Notes on a minibinder for a pyridoxamine 5-phosphate oxidase family protein

The target is a pyridoxamine 5-phosphate oxidase family protein from Haloferax, possibly one domain of the full protein. The binder is a minibinder of 94 residues. Everything below, structures and outcomes alike, is computed from predicted complexes judged at the interface, and nothing has been measured.

The target sequence is: MAPEYPESNRVEMTDSEIDRMLRDHGVGVLSFADEGVAYGIPISFGYDEERSKLYFVFLRPGDSSKKSDFAEETARASFTVWEAPSRFEWRSIVAEGELHHIEDDDWERVNEILEDNAWFPSLFSETSPMQDMLGWELRIDHCSGLQRRQA

The starting binder sequence is: GPEPFDREKFERMLAKMQDNYARMFDAVFGPDNPEAREEMQEIFAKADEAMEKAKTREEAFQVLYDFQEEVQELMAEILQEQMRNGGFPPFFFR

Co-folded model of the target and the binder:
């Protein structure tokens, strides 16, 4: 007598499914490994598929705000995006790589990518990104995803 | 050209940020953190009050920055607590 249902329907996501999810989402969790303990920050992001990068941008007040831990920071980070429309259908991806400052020459491209993100289009019209913003990119060198397809 | 200080534009920017963070909170933590959700709403109200008092572009920008930092710190603390308990947020079913 066979079981009535499968025990698990968890499968790896394809590269195209991962790319679609990164294009379609605007928030996730940026994580650092610190002494074997994970520390994560929910954060908005932009996805540069052509260059395999994620962009993160923050407001800062002028000279008085030099305390951001991101700027001082980690050699590697991970970024998690997930979606769970129901208990029986979910997707979760993890992108890993090196975290670096966004180069001055890249800000025009970064702004274009983030303007497709509904989060902060009006902020860029009111700020000078190189003076009022702190920017980081995650240079993705590994990305994987897991999903459950069956309700 | 450059625009004078536009309080209403900064008010719209703050409201947009509040809506986005509320949606992020729901997506990440769900309804099982009512105490933390109340703390987030207190941060929202504090930012609204500070924006009403802002009189310059610099003051209004500082309100947006302080709001960003307070909400991000709250959410990071909640996430870190949930990770110490051995899992992701409860609404994330696997």
């Amino acid at each position: 007598m066979a079981p009535e249902y499968p025990e698990s329907n968890r499968v790896e996501m394809t590269d195209s499914e991962i790319d679609r999810m990164l294009r379609d989402h605007g928030v996730g969790v940026l994580s650092f490994a610190d002494e074997g303990v994970a520390y994560g920050i929910p954060i908005s992001f932009g996805y540069d598929e052509e260059r395999s990068k994620l962009y993160f941008v923050f407001l800062r007040p002028g000279d008085s705000s030099k305390k951001s831990d991101f700027a001082e920071e980690t050699a590697r980070a991970s970024f998690t995006v997930w979606e769970a429309p129901s208990r029986f259908e979910w997707r979760s991806i993890v992108a890993e790589g090196e975290l670096h400052h966004i180069e001055d020459d890249d800000w025009e491209r970064v702004n274009e990518i983030l303007e497709d993100n509904a989060w902060f289009p009006s902020l860029f019209s009111e700020t000078s990104p190189m003076q009022d913003m702190l920017g980081w990119e995650l240079r993705i060198d590994h990305c994987s995803g897991l999903q459950r397809r069956q309700a | 050209g450059p625009e004078p200080f536009d309080r209403e534009k900064f008010e719209r920017m703050l409201a947009k940020m509040q809506d986005n963070y509320a949606r992020m909170f729901d997506a990440v933590f769900g309804p099982d953190n009512p105490e933390a959700r109340e703390e987030m709403q207190e941060i929202f109200a504090k930012a609204d009050e500070a924006m009403e008092k802002a009189k310059t572009r610099e003051e209004a920008f500082q309100v947006l920055y302080d709001f960003q930092e307070e909400v991000q710190e709250l959410m990071a603390e909640i996430l870190q607590e949930q990770m110490r308990n051995g899992g992701f947020p409860p609404f994330f079913f696997r």

In the starting model, two binder helices and the C-terminal loop make the contacts. On helix 1, binder K9 pairs with the target's E126, M13 rests against L123, N20 and Y21 meet W119, M24 reaches V27, P42 and I43, and V28 meets W82. Helix 3 runs alongside: F61 and Y65 lie near the target's L59, Q72 covers F58, and L79 sits over V29, G40 and P42. In the tail, F91 and F92 meet W82. The target surface is thus largely greasy, with strand residues at its center, aromatic rings around it and an acidic spot at E126. Each variant below is compared with the best sequence so far, called the parent sequence.

The first variant is M13->V, on helix 1. Predicted affinity is essentially unchanged, and the parent sequence stays as it was. M13 touches the target's L123, and V13 still does. Both side chains are hydrophobic, so a likely reading is that the shorter one covers enough of this leucine. In the new model, binder D6 also comes near the target's E126, a pairing of like charges that offers no obvious benefit.

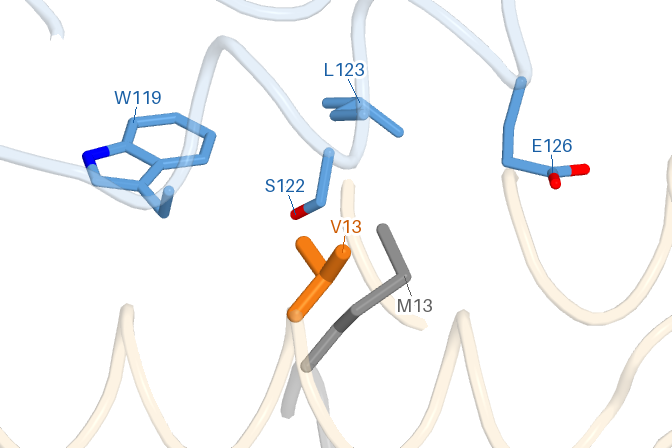
Close-up of M13->V, with the old side chain in gray, the new one in orange and the target's W119, S122, L123 and E126 in blue. These views use one predicted model apiece and draw its polar contacts as dashes; the text follows the consensus of the predictions, so the two can differ.

Next comes M24->S, further along the same helix. This replacement is predicted to weaken binding, so M24 stays. In the parent sequence, M24 lies against the target's V27, P42 and I43. The variant has no reliably predicted placement, so its new contacts cannot be read. Serine is small and polar, and probably cannot replace the greasy contact that methionine makes here.

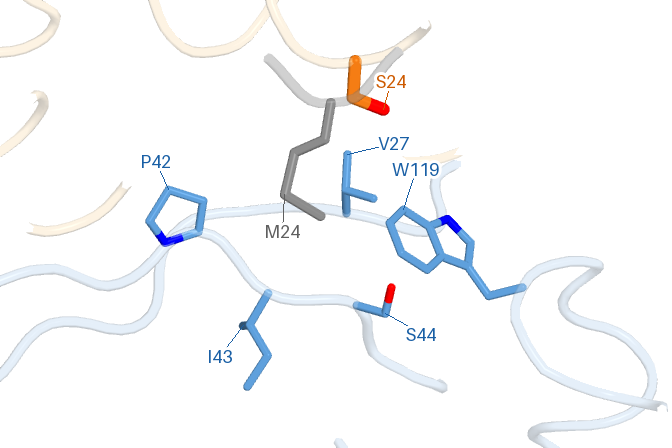
Close-up of M24->S, laid onto the earlier design's pose, near the target's V27, P42, I43, S44 and W119.

The same position is tried again with M24->K. This variant, too, is expected to hurt, and the parent sequence is kept. Lysine is long, like methionine, but carries a positive charge. The target's V27, P42 and I43 offer that charge no partner, which may explain the loss. Again the model does not settle on a trustworthy placement, so the inference rests on the contacts M24 made before.

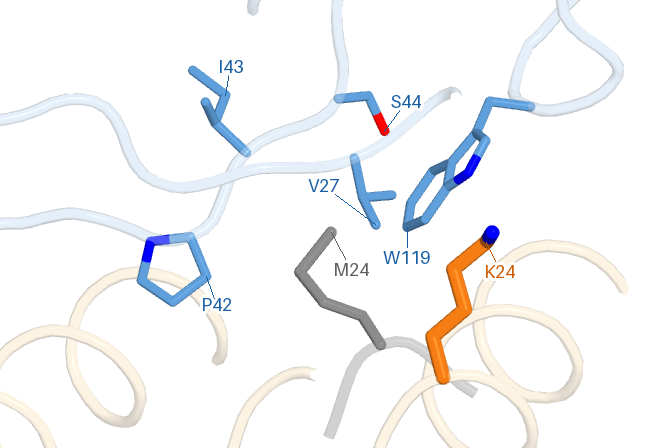
Close-up of M24->K, laid onto the earlier design's pose, near the target's V27, P42, I43, S44 and W119.

Now the C-terminal residue of the loop changes: R94->H. Predicted affinity is higher, and H94 is carried forward. R94 has no steady contact with the target. H94 hydrogen-bonds to the backbone of the target's S92 and rests against S92, V94, G145 and L146. A histidine ring can both hydrogen-bond and lie against nonpolar neighbors, which plausibly suits this mixed patch. The whole pose also shifts, with M17 now meeting L123 and A27 meeting W119, so the gain may not come from the tail alone.

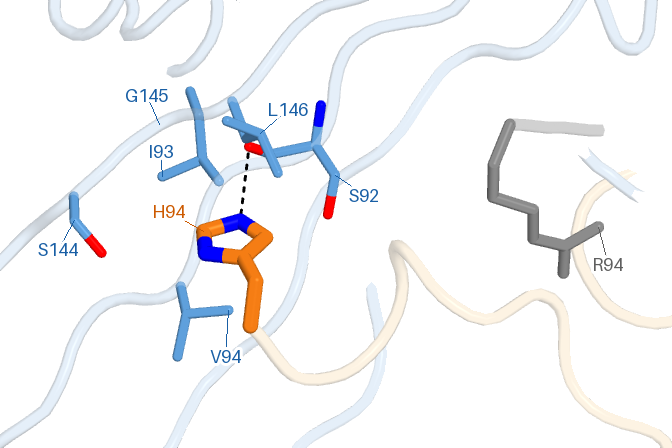
Close-up of R94->H, with the old binder laid onto the new pose, near the target's S92, I93, V94, S144, G145 and L146.

Two helices change together in N20->L + F61->W. The pair is predicted to stabilize the complex, and both replacements join the parent sequence. On helix 1, N20 hydrogen-bonds to the backbone of W119 and touches P121; L20 gives up that bond but lies against both residues. On helix 3, F61 touches L59 and D132, while W61 adds T127 and a hydrogen bond to the backbone of R60. The larger, still aromatic tryptophan may help by combining broad contact with a polar group, but the two replacements are not separated here.

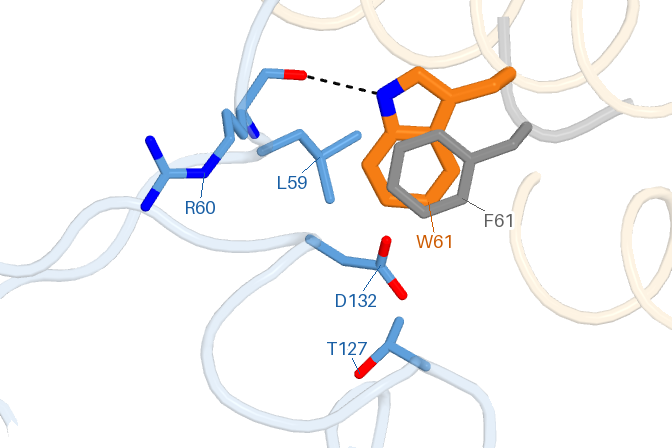
Close-up of F61->W, near the target's L59, R60, T127 and D132.

Four hydrophobic residues are exchanged for others in M17->L + M24->I + L79->V + F88->L. Together they are predicted to strengthen binding, and all four are carried forward. L17 keeps the target's L123 but loses L59. I24 holds V27, P42 and I43, giving up only S44. V79 trades V29 for P42 while staying on G40. Position 88, in the loop, has no steady target contact before or after. The count of direct contacts hardly explains the gain; perhaps the new shapes fit the greasy surface better, but which replacement matters is unknown.

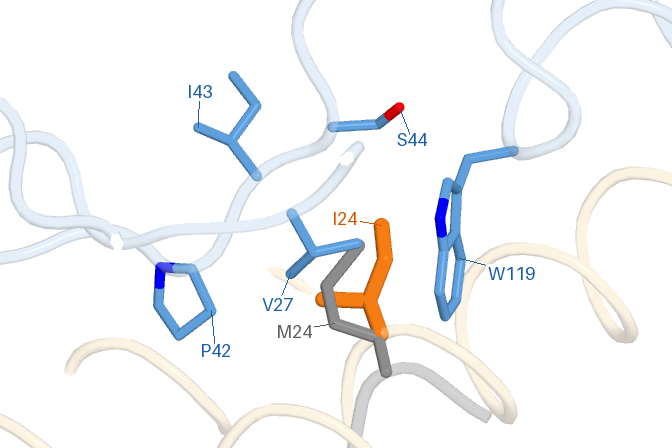
Close-up of M24->I, near the target's V27, P42, I43, S44 and W119.

At the very start of the chain, the replacement is G1->H. It makes next to no difference to predicted affinity, and the parent sequence is unchanged. Neither G1 nor H1 has a steady contact with the target. With no partner in reach, the new ring has little visible way to help or harm.

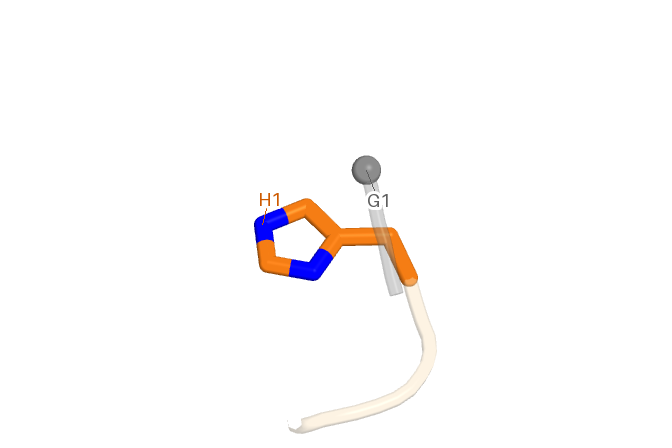
Close-up of G1->H, with the old binder laid onto the new pose and no target residue close enough to be drawn.

On helix 3, the next replacement is Y65->V. The complex is predicted to be about as stable as before, and Y65 is retained. Y65 lies against the target's R60 and P61; V65 keeps only P61. A27 on helix 1 also loses its contact with W119. The smaller side chain touches less, yet the outcome hardly moves, which suggests that the tyrosine ring contributes little on balance at this edge.

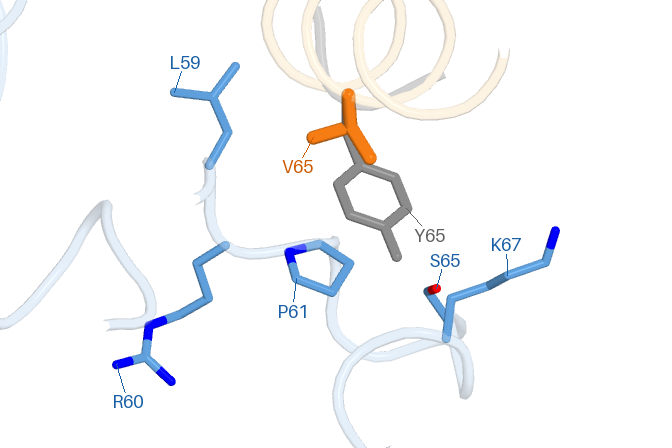
Close-up of Y65->V, near the target's L59, R60, P61, S65 and K67.

A helix residue and a tail residue change in V28->R + F93->A. Predicted affinity is much lower, and neither replacement is kept. V28 touches the target's P42 and W82, while R28 keeps only W82. F93 has just a marginal contact with S31, and A93 has none. Nearby, I24 leaves I43 and M83 leaves A38. Placing a charged arginine in a hydrophobic area is a plausible cause, although the pair is not separated.

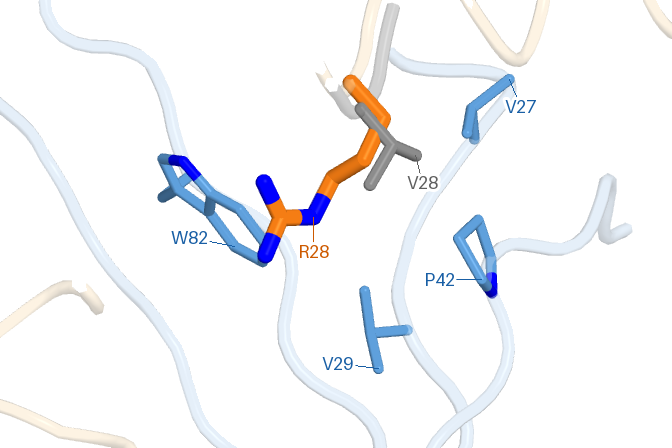
Close-up of V28->R, near the target's V27, V29, P42 and W82.

The tail is tested alone with F92->H. This is predicted to destabilize the complex, and F92 remains. F92 rests against the target's V29, T80 and W82, and its backbone hydrogen-bonds to T80. H92 has no steady contact at all, and F91, P89 and P90 all leave Y5. Histidine is more polar than phenylalanine, so it is probably a poorer match for this greasy pocket.

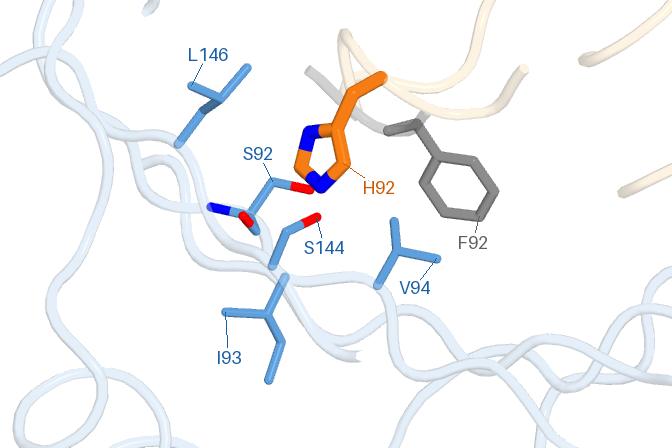
Close-up of F92->H, with the old binder laid onto the new pose, near the target's S92, I93, V94, S144 and L146.

Four positions change in K16->R + L17->E + Y65->D + F92->L. The combination is expected to hurt badly, and the parent sequence stands. R16 keeps the salt bridge to the target's E126 and the hydrogen bond to the backbone of S122, and adds one to S125. E17 still touches L123 and also meets L59, but brings a negative charge to greasy neighbors. D65 keeps only a slight contact around P61, and L92 loses V29 along with the backbone bond to T80. The misplaced acid at 17 is a reasonable suspect, but blame cannot be assigned.

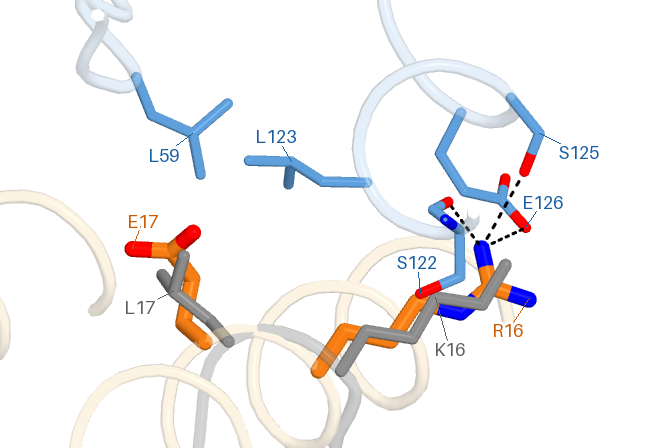
Close-up of K16->R and L17->E, near the target's L59, S122, L123, S125 and E126.

Another set of four is L20->H + W61->F + Q80->A + F91->H. Predicted affinity is lower, and all four are set aside. H20 swaps W119 for a hydrogen bond to S44. F61 keeps D132 but loses L59 and the bond to the backbone of R60. A80 has no steady contact where Q80 reached A38 and Y39. F91 touches Y5, W82, A84, W90 and S92, whereas H91 holds only S92, and H94 loses its S92 contacts. The shared loss of contact probably matters, without showing which replacement costs most.

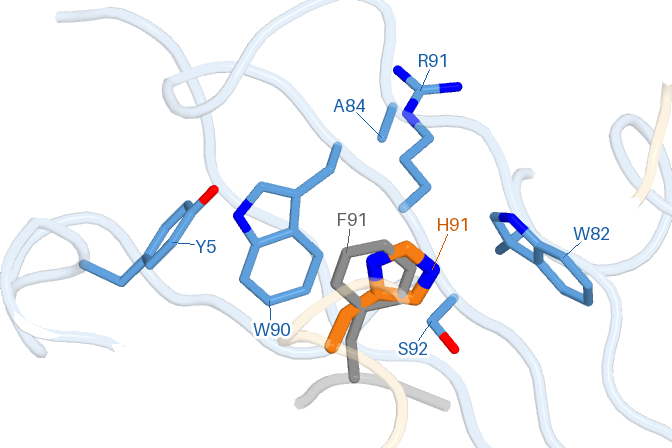
Close-up of F91->H, near the target's Y5, W82, A84, W90, R91 and S92.

Helix 1 and the tail change together in L17->P + F92->Y. The pair is predicted to weaken binding severely, so L17 and F92 stay. In the parent sequence, L17 meets the target's L123, and F92 covers V29, T80 and W82. The variant's pose is too uncertain to read. Proline tends to disrupt a helix, so P17 is a likely contributor, but the tyrosine cannot be judged separately.

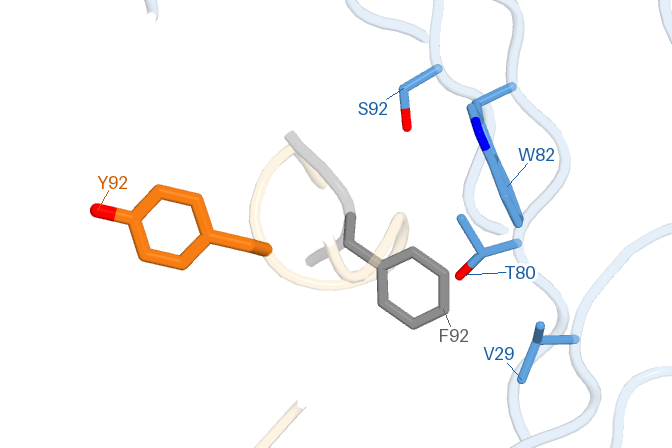
Close-up of F92->Y, laid onto the earlier design's pose, near the target's V29, T80, W82 and S92.

Q80->A now appears by itself. Its predicted affinity is level with the parent sequence, which is retained. Q80 hydrogen-bonds to the backbone of the target's A38 and touches Y39; A80 does neither. Losing both at so little cost suggests that this polar contact adds little overall. It also makes Q80->A an unlikely main cause of the earlier loss in the set of four.

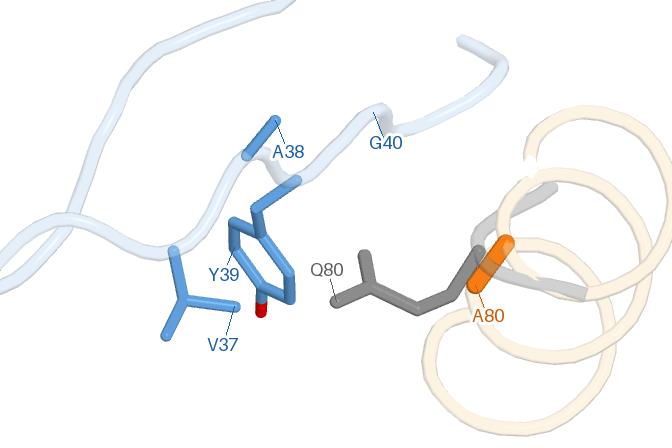
Close-up of Q80->A, near the target's V37, A38, Y39 and G40.

The next pair is F29->Y + Q72->R. It is predicted to destabilize the complex strongly, and neither replacement is adopted. F29 touches the target's P42, and Y29 keeps only a trace of that contact. R72 still lies against F58, as Q72 does. These small changes do not account for so large a drop. A charge beside the greasy F58 may be unwelcome, but that is only a possibility.

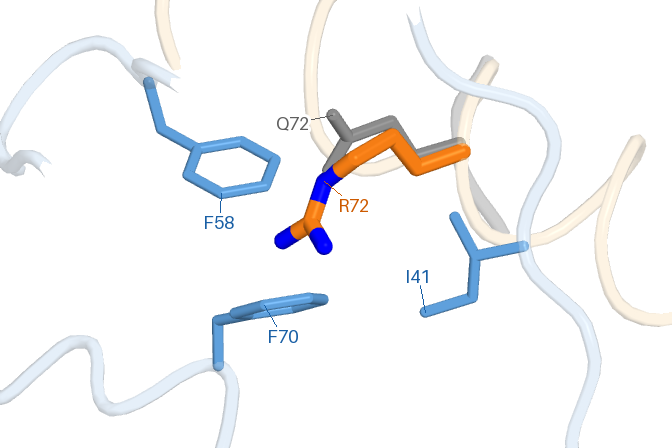
Close-up of Q72->R, near the target's I41, F58 and F70.

Two helix 1 residues change in L17->F + I24->V. Predicted affinity is lower, and the parent sequence is kept. F17 holds the target's L123 and adds L59, while V24 keeps V27 and P42 but loses I43. M83 also leaves A38. Valine is smaller than isoleucine, so the lost reach at 24 may be part of the cost, though the bulkier F17 could share the blame.

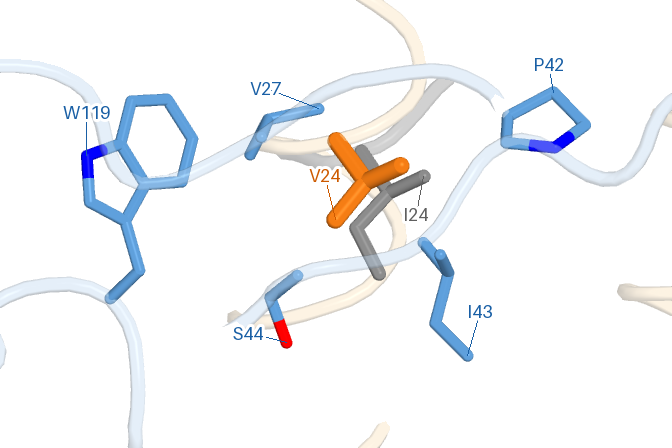
Close-up of I24->V, near the target's V27, P42, I43, S44 and W119.

That was the last variant. The overall best is the sequence carrying R94->H, N20->L, F61->W, M17->L, M24->I, L79->V and F88->L, and it is predicted to bind far better than the starting design.

The final binder sequence is: GPEPFDREKFERMLAKLQDLYARIFDAVFGPDNPEAREEMQEIFAKADEAMEKAKTREEAWQVLYDFQEEVQELMAEIVQEQMRNGGLPPFFFH

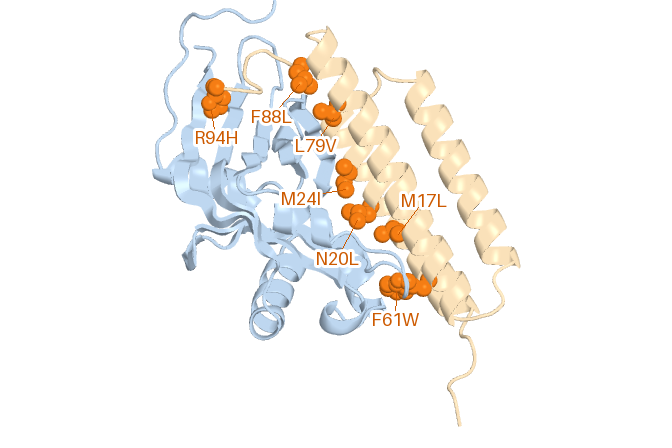
The whole final complex, with the target in pale blue, the binder in pale orange and the side chains that differ from the start as orange spheres.

What, then, does this target want from a binder? The predictions favor a hydrophobic helix 1 that carries a positive charge at one end. Position 24 needs a greasy side chain that reaches the target's V27, P42 and I43: serine and lysine each fail there alone, and valine appears in a losing pair. Leucine at 17 suits L123, while glutamate, proline and phenylalanine there all occur in losing combinations. Leucine at 20 lies against W119, and valine at 28 fits beside P42 and W82. K16 pairs with the acidic E126, and arginine keeps that pairing, though only within a losing set.

On helix 3, tryptophan at 61 is the favored choice near L59 and D132, with the caution that it was never tested alone. Positions 65 and 80 tolerate a smaller side chain, as do 13 on helix 1 and, for a different residue, the contact-free position 1. In the tail, phenylalanine at 92 fills the area around V29, T80 and W82, and histidine alone is worse there. Phenylalanine at 91 makes broad contact with aromatic neighbors, and histidine at 94 suits the patch around S92 and L146.

What to avoid, on these predictions, is a polar or charged side chain facing the greasy center, above all at 24, and probably at 17 and 28 too. Histidine shows why position matters: it is favored at 94 and disfavored at 92, two residues away.